# Fitting a minibinder to the helices of a Xanthomonadaceae hydrolase

A glutamine stands out from a patch of alanines and leucines on this target, a urease superfamily metal-dependent hydrolase from Xanthomonadaceae. Our starting design, a 71-residue helical minibinder, lays a tyrosine across the patch and hydrogen bonds to that glutamine.

Target sequence, possibly one domain of the protein: MDRASGLAALNTVLTTRLASRTAIAVAVGVHPSQVSRIAAGHFKKLEGHALRVCKFAQNLLLQHGSEGNAQVEALGRKMLELVSSRPEVATALNVMLDAMLNQAPGGRLAGPRPG

Starting binder: MSELEKAVAEAGKDDPEAEKRLIEKTRGLMRLVEEAATTDNPEVKKYHFMGANIILARIVELIEEQAKARQ

A model of the two together, with the target as the first chain:
Amino acid sequence: MDRASGLAALNTVLTTRLASRTAIAVAVGVHPSQVSRIAAGHFKKLEGHALRVCKFAQNLLLQHGSEGNAQVEALGRKMLELVSSRPEVATALNVMLDAMLNQAPGGRLAGPRPG
Amino acid sequence: MSELEKAVAEAGKDDPEAEKRLIEKTRGLMRLVEEAATTDNPEVKKYHFMGANIILARIVELIEEQAKARQ
């Protein structure tokens, strides 16, 4: 795990609120202020506390992804492709959100999820 | 970005706390998507992509909760 990947994993966990700074701190055995410091990139080498925190974040993301929100994951991949090949990222995302906003809860396949 | 925020704000307009949460999540989504698009580091791209999917799923859930509350 390089420094950029570790920071990306940690900041993604925090931005998505998949875990709080406190929850990470308890799980890893460090002070919450250390998690904040590490997320800000205030360390030189990815080792010690920084490595343990970033590894925990990485494992949490990989586990969450394997639990499979396939529809949302496919939509996310399509958004990434549009950004990479089209300069109008905001327009594409706006169209997708408009489609989602037009879907009523009761009209979502005539009730709760099938299955 | 401005249009995306407007659409999300409309979904939560009758509940200021819901509107605030939706706007915050939308900004997080746009940040992660933009960062995933501009990096050439495949691990960084993967993590930001996974995060964008998580936030998008949560945005959908919040919009559905607001629509249900208005029934």
């Amino acid at each position: 795990m390089d420094r950029a990947s570790g920071l990306a994993a940690l900041n993604t966990v925090l931005t998505t609120r998949l875990a709080s700074r406190t929850a990470i701190a308890v799980a890893v055995g460090v002070h919450p202020s250390q998690v904040s410091r590490i997320a800000a990139g205030h360390f030189k080498k990815l080792e010690g506390h920084a490595l343990r925190v970033c590894k925990f974040a990485q494992n949490l993301l990989l586990q969450h992804g394997s639990e499979g929100n396939a529809q949302v994951e496919a939509l996310g991949r399509k958004m990434l492709e549009l950004v990479s090949s089209r300069p109008e990222v905001a327009t594409a995302l706006n169209v997708m959100l408009d489609a989602m906003l037009n879907q009523a809860p009761g009209g979502r396949l005539a009730g709760p999820r099938p299955g | 970005m401005s249009e995306l925020e407007k659409a999300v704000a409309e979904a939560g307009k009758d509940d200021p706390e819901a509107e605030k949460r939706l706007i915050e999540k939308t900004r997080g989504l746009m940040r992660l998507v933009e960062e995933a698009a501009t990096t050439d580091n495949p691990e960084v791209k993967k993590y930001h992509f996974m995060g964008a999917n998580i936030i998008l799923a949560r945005i959908v859930e919040l919009i559905e909760e607001q629509a249900k509350a208005r029934q």

All structures and binding outcomes here are computed, not measured. Each mutant is compared with the baseline, the best design so far.

## Along the binder's third helix

We begin with I55L, where the binder's isoleucine rests on target T16. The mutant scores above the starting design and becomes the baseline. Leucine rests on the same threonine, so the contacts don't explain the gain, though leucine generally suits a helix better than isoleucine does.

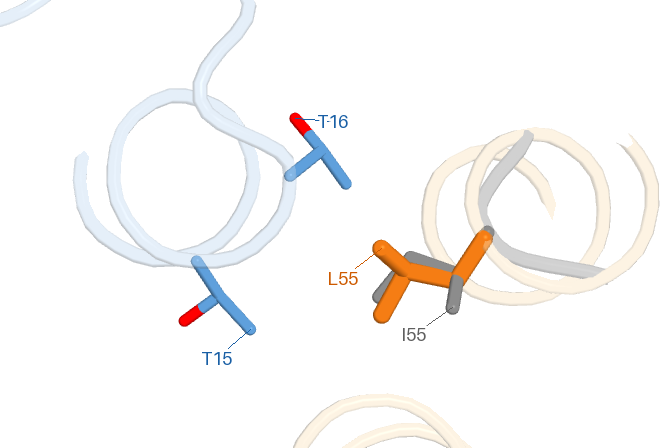
I55L beside target T15 and T16, with the old binder overlaid on the new pose, the old side chain gray, the new one orange and target residues blue. In every panel, a dashed line is a polar contact in that particular model; the text goes by what most predictions agree on, which may be fewer bonds.

Next come N53F and E61D together. In the baseline, binder N53 only grazes target M100, and E61 has no lasting partner. Predicted affinity increases, and both changes stay. F53 packs against target V72 and L75, a greasy surface suited to an aromatic ring, while D61 forms a salt bridge with target K78. Either or both could be responsible.

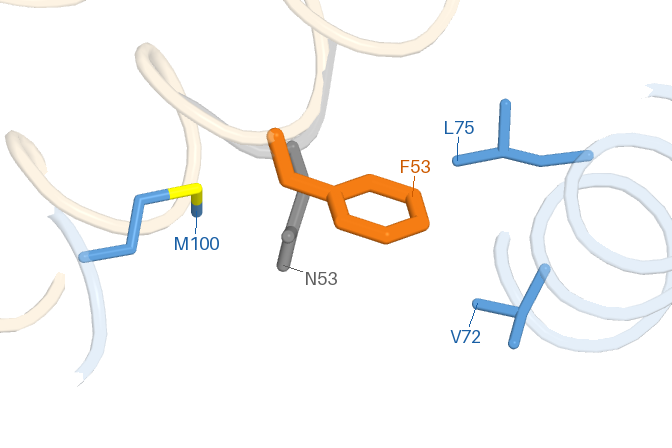
N53F with target V72, L75 and M100.

A67E replaces an alanine that leans on target R86. The change is predicted to be neutral and is set aside. Glutamate keeps the packing and adds a salt bridge to R86, but this pairing may barely repay the cost of pulling two charges away from water.

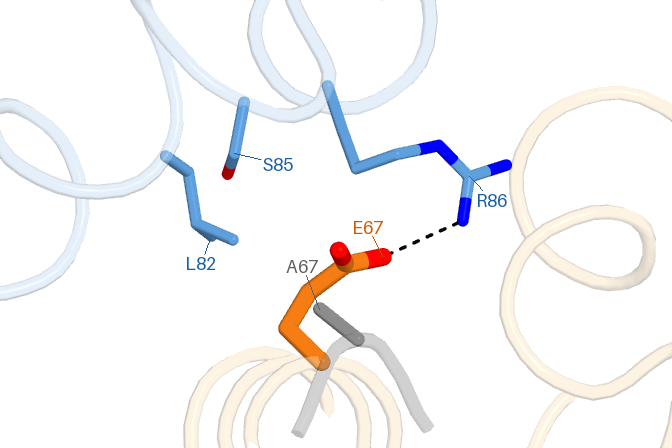
A67E with target L82, S85 and R86.

## The second helix and the turn beyond it

Binder V33 sits against target M100 and Q103, and V33T swaps one of its methyl groups for a hydroxyl. The mutant ranks level with the baseline, so valine stays. Threonine holds no steady contact, which suggests that the valine's packing contributes little.

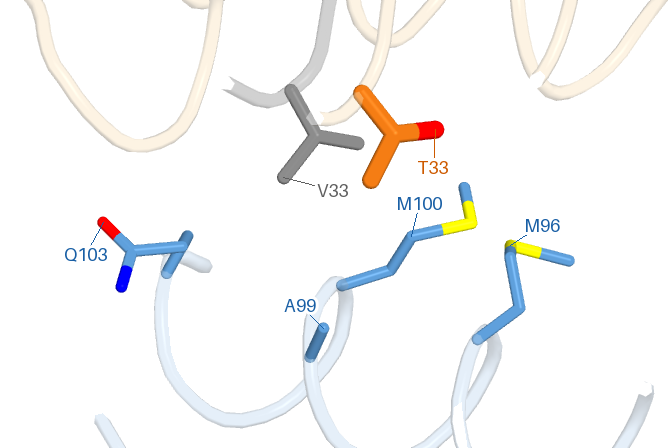
V33T with target M96, A99, M100 and Q103.

The next mutant combines L29W and V44A. Binder L29 just brushes target M96, while V44 packs against target A4 and A8. The pair is predicted to be beneficial and joins the baseline. W29 spreads over target M96, A99 and M100, whereas A44 only skims A4, S5 and A8. Nearby, binder N41 gains contacts with target D2 and A4. Flexible methionines mold well around a broad ring, making tryptophan a plausible source of the gain, though this mutant cannot separate the changes.

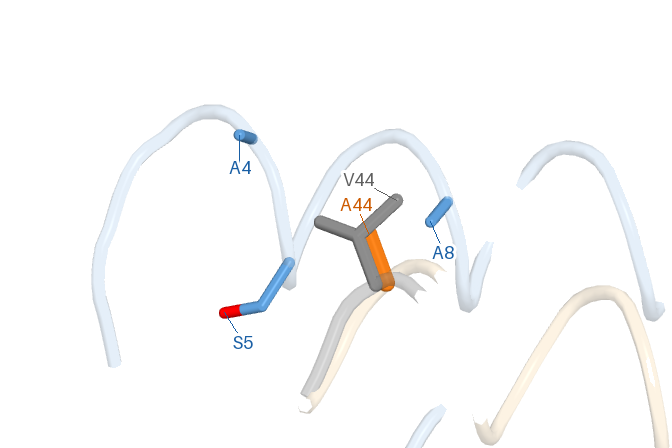
V44A with target A4, S5 and A8.

W29D and F49W alter that tryptophan, on target M96, A99 and M100, and a phenylalanine that now lies on target M100, A104 and P105. Predicted affinity decreases sharply, and the pair is dropped. Neither new residue keeps a steady contact, and the binder shifts position. Aspartate is a poor partner for methionines, and tryptophan may be too bulky at 49, but their shares of the loss are unknown.

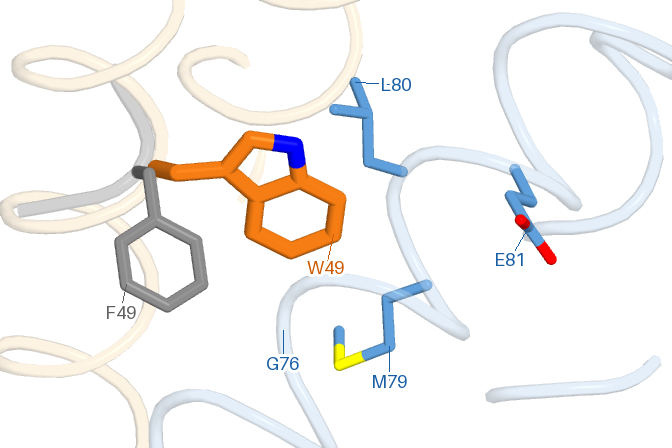
F49W with target G76, M79, L80 and E81, the old binder overlaid on the new pose.

N41G removes a binder loop side chain that hydrogen bonds to target D2 and touches target A4. This mutant ranks far lower and is discarded. Glycine makes neither contact, and the pose moves. The loop may need a side chain resting on A4, or glycine may leave it too flexible.

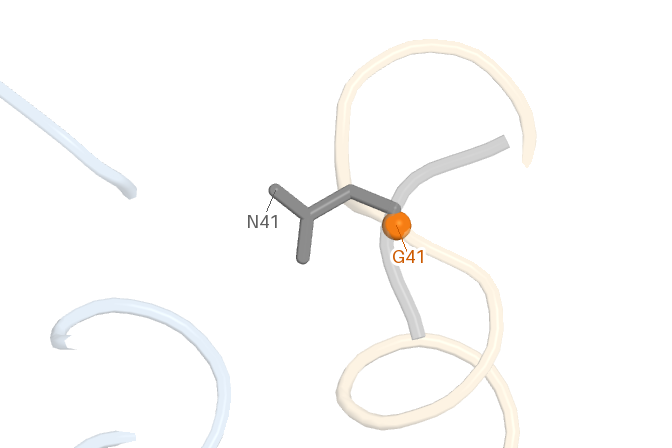
N41G, the old binder overlaid on the new pose, with no target residue near enough to draw.

A44V restores the original valine where alanine skims target A4, S5 and A8. The predicted effect is neutral, and alanine remains. Valine again packs on A4 and A8, while binder L32 and N41 lose their packing on target T12 and A4, respectively. Since either residue serves at 44, the earlier paired gain most likely comes from L29W.

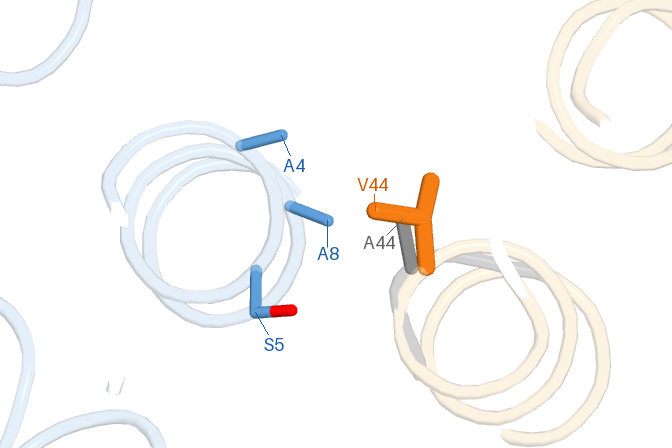
A44V with target A4, S5 and A8.

Back in the loop, N41Y replaces the asparagine that meets target D2 and A4. It scores above the baseline and is carried forward. Tyrosine packs on A4 without the hydrogen bond to D2, so that bond appears dispensable and covering A4 may matter more. The third helix's contacts also change, gaining target L75 and M79 and losing V89 and L93.

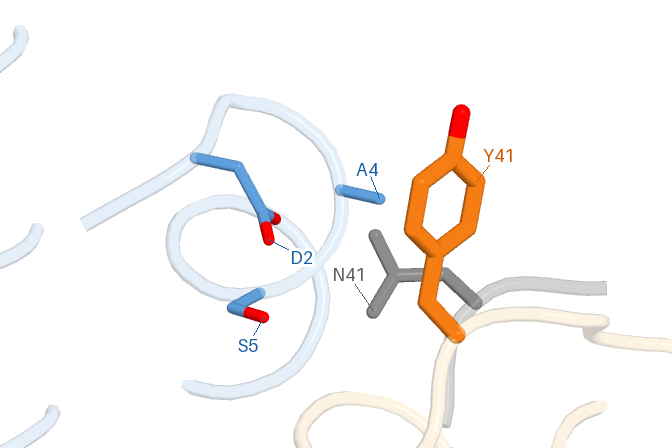
N41Y with target D2, A4 and S5.

## Loops and the rim of the interface

K13F changes a lysine in another binder loop, with no steady target contact. It is predicted to be strongly deleterious and is not kept. Phenylalanine finds no partner either, yet binder L4 loses target A92 and W29 loses target M96. The effect seems indirect, perhaps a disturbed loop that repositions the helices.

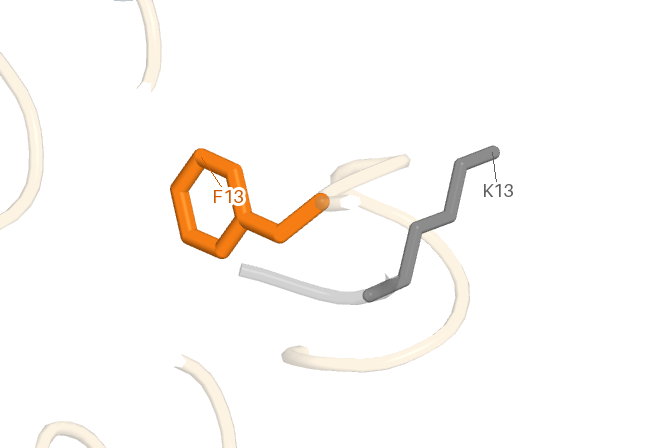
K13F, the old binder overlaid on the new pose, with no target residue in drawing range.

With A44F, a ring replaces the binder methyl that lightly touches target A4, S5 and A8. The mutant scores far below the baseline and is dropped. Its position on the target cannot be modelled with confidence. A space that accepts alanine or valine is probably too tight for phenylalanine.

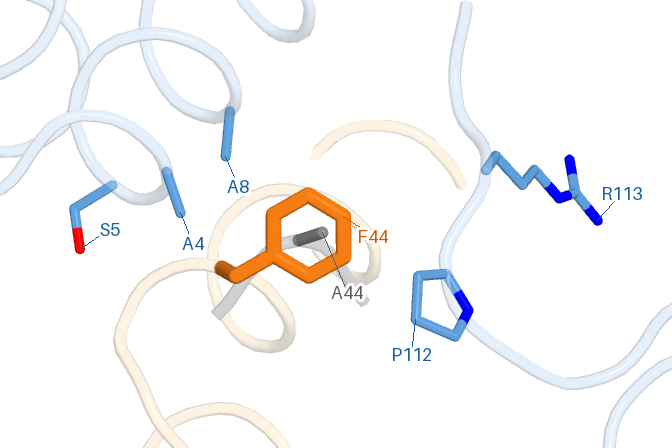
A44F with target A4, S5, A8, P112 and R113.

D61R reverses the charge of the binder aspartate paired with target K78. Predicted affinity decreases steeply, so aspartate stays. Arginine has no lasting contact, the pose shifts, and binder F49 leaves target A104 and P105. Repulsion from the lysine probably compounds the loss of the salt bridge.

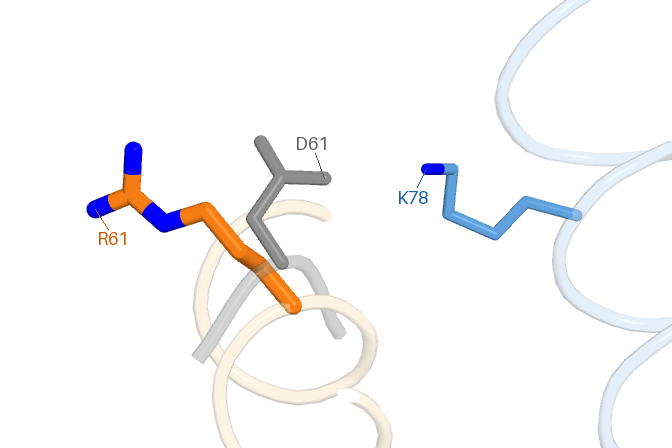
D61R with target K78.

## Around the target's methionines

Binder L4, in the first helix, packs on target A92, V95 and M96, and L4A shortens it. The mutant ranks lower and is passed over. Alanine barely reaches V95 and M96, suggesting that this nonpolar patch needs leucine's length.

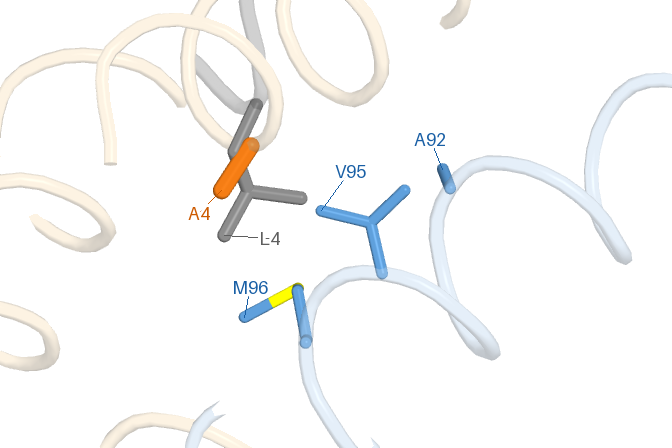
L4A with target A92, V95 and M96.

I59F enlarges a binder residue that only brushes target M96. It scores well below the baseline, a large loss, and isoleucine remains. The ring does pack on target A92, L93 and M96, but the binder shifts, with L4 losing A92 and W29 losing M96 and A99. The new contacts apparently come at the expense of more useful ones.

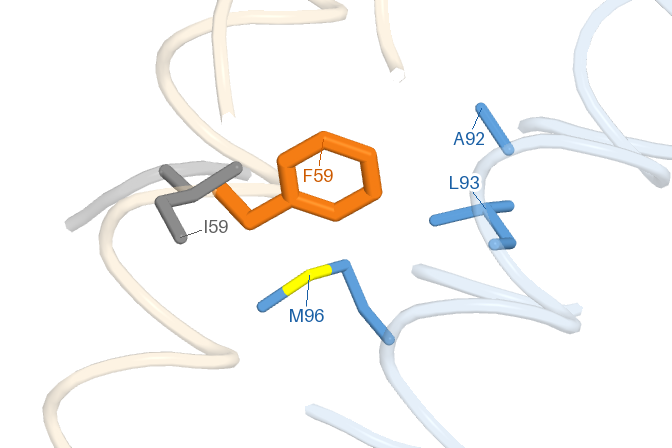
I59F with target A92, L93 and M96.

## The first loop and the third helix

Another mutant pairs K13F with K46R, two binder lysines without steady target partners. It ranks far lower and is discarded. F13 stays out of contact, R46 grazes target L62, and the shifted pose takes binder L4 off target A92 and M96. K13F alone carries a large predicted penalty, so this says little about R46.

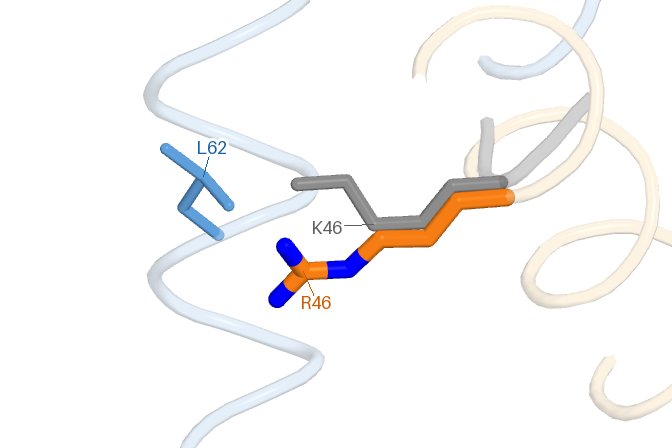
K46R with target L62.

F49N puts a small amide where the binder's ring covers target M100, Q103, A104 and P105. The change is predicted to be highly deleterious and is not adopted. No reliable pose emerges. Asparagine probably cannot replace the broad nonpolar face that phenylalanine offers the methionine and proline.

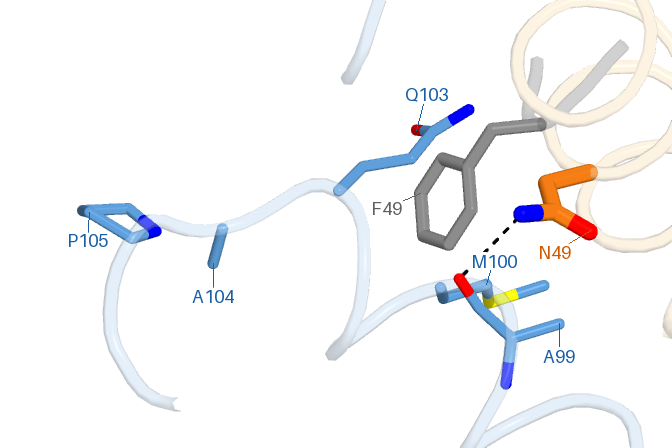
F49N with target A99, M100, Q103, A104 and P105.

K13F also appears with A57S. The binder's lysine has no steady partner, while its alanine packs on target L75. Predicted affinity decreases greatly, and the baseline stands. F13 again lacks a contact, serine only skims L75, and binder F49 loses target Q103 and P105. A hydroxyl may suit leucine poorly, but K13F could account for the whole drop.

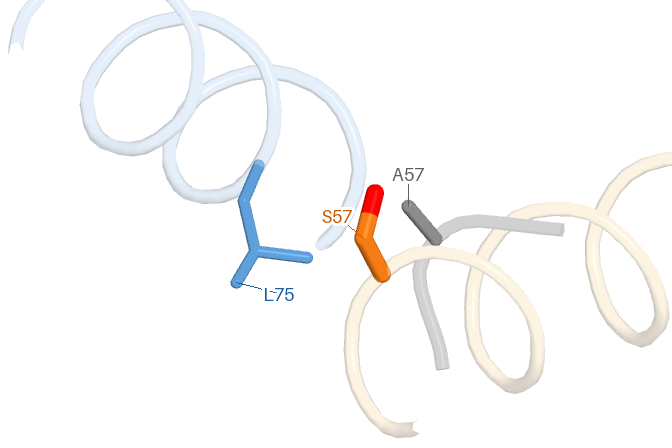
A57S with target L75.

## The whole interface

The best design carries L29W, N41Y, V44A, N53F, I55L and E61D. It ranks far higher than the starting binder, and its interface is predicted with confidence.

Final binder: MSELEKAVAEAGKDDPEAEKRLIEKTRGWMRLVEEAATTDYPEAKKYHFMGAFILLARIVDLIEEQAKARQ

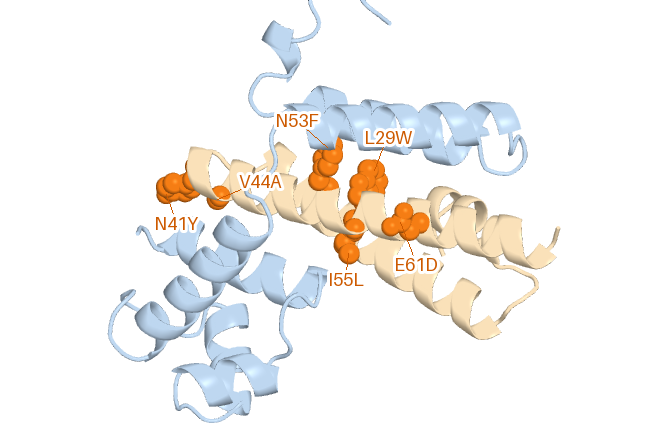
The final complex, with the target pale blue, the binder pale orange and side chains that differ from the start as orange spheres.

The predictions favor broad nonpolar cover over target M96 and M100, supplied by binder W29 and F49, with L4 long enough to reach target A92 and V95. Binder F53 and L56 extend this surface to target L75, and leucine is preferred to isoleucine at 55, against target T16. Binder Y47, never varied, retains its hydrogen bond to the glutamine we opened with, target Q58.

At the edges, the predictions favor tyrosine at 41 over target A4, a small residue at 44, and aspartate at 61 facing target K78. An added salt bridge to target R86 brings no predicted gain. They disfavor phenylalanine at 13, 44 or 59, glycine at 41, a small side chain at 4, a small polar one at 49, and a positive charge opposite K78.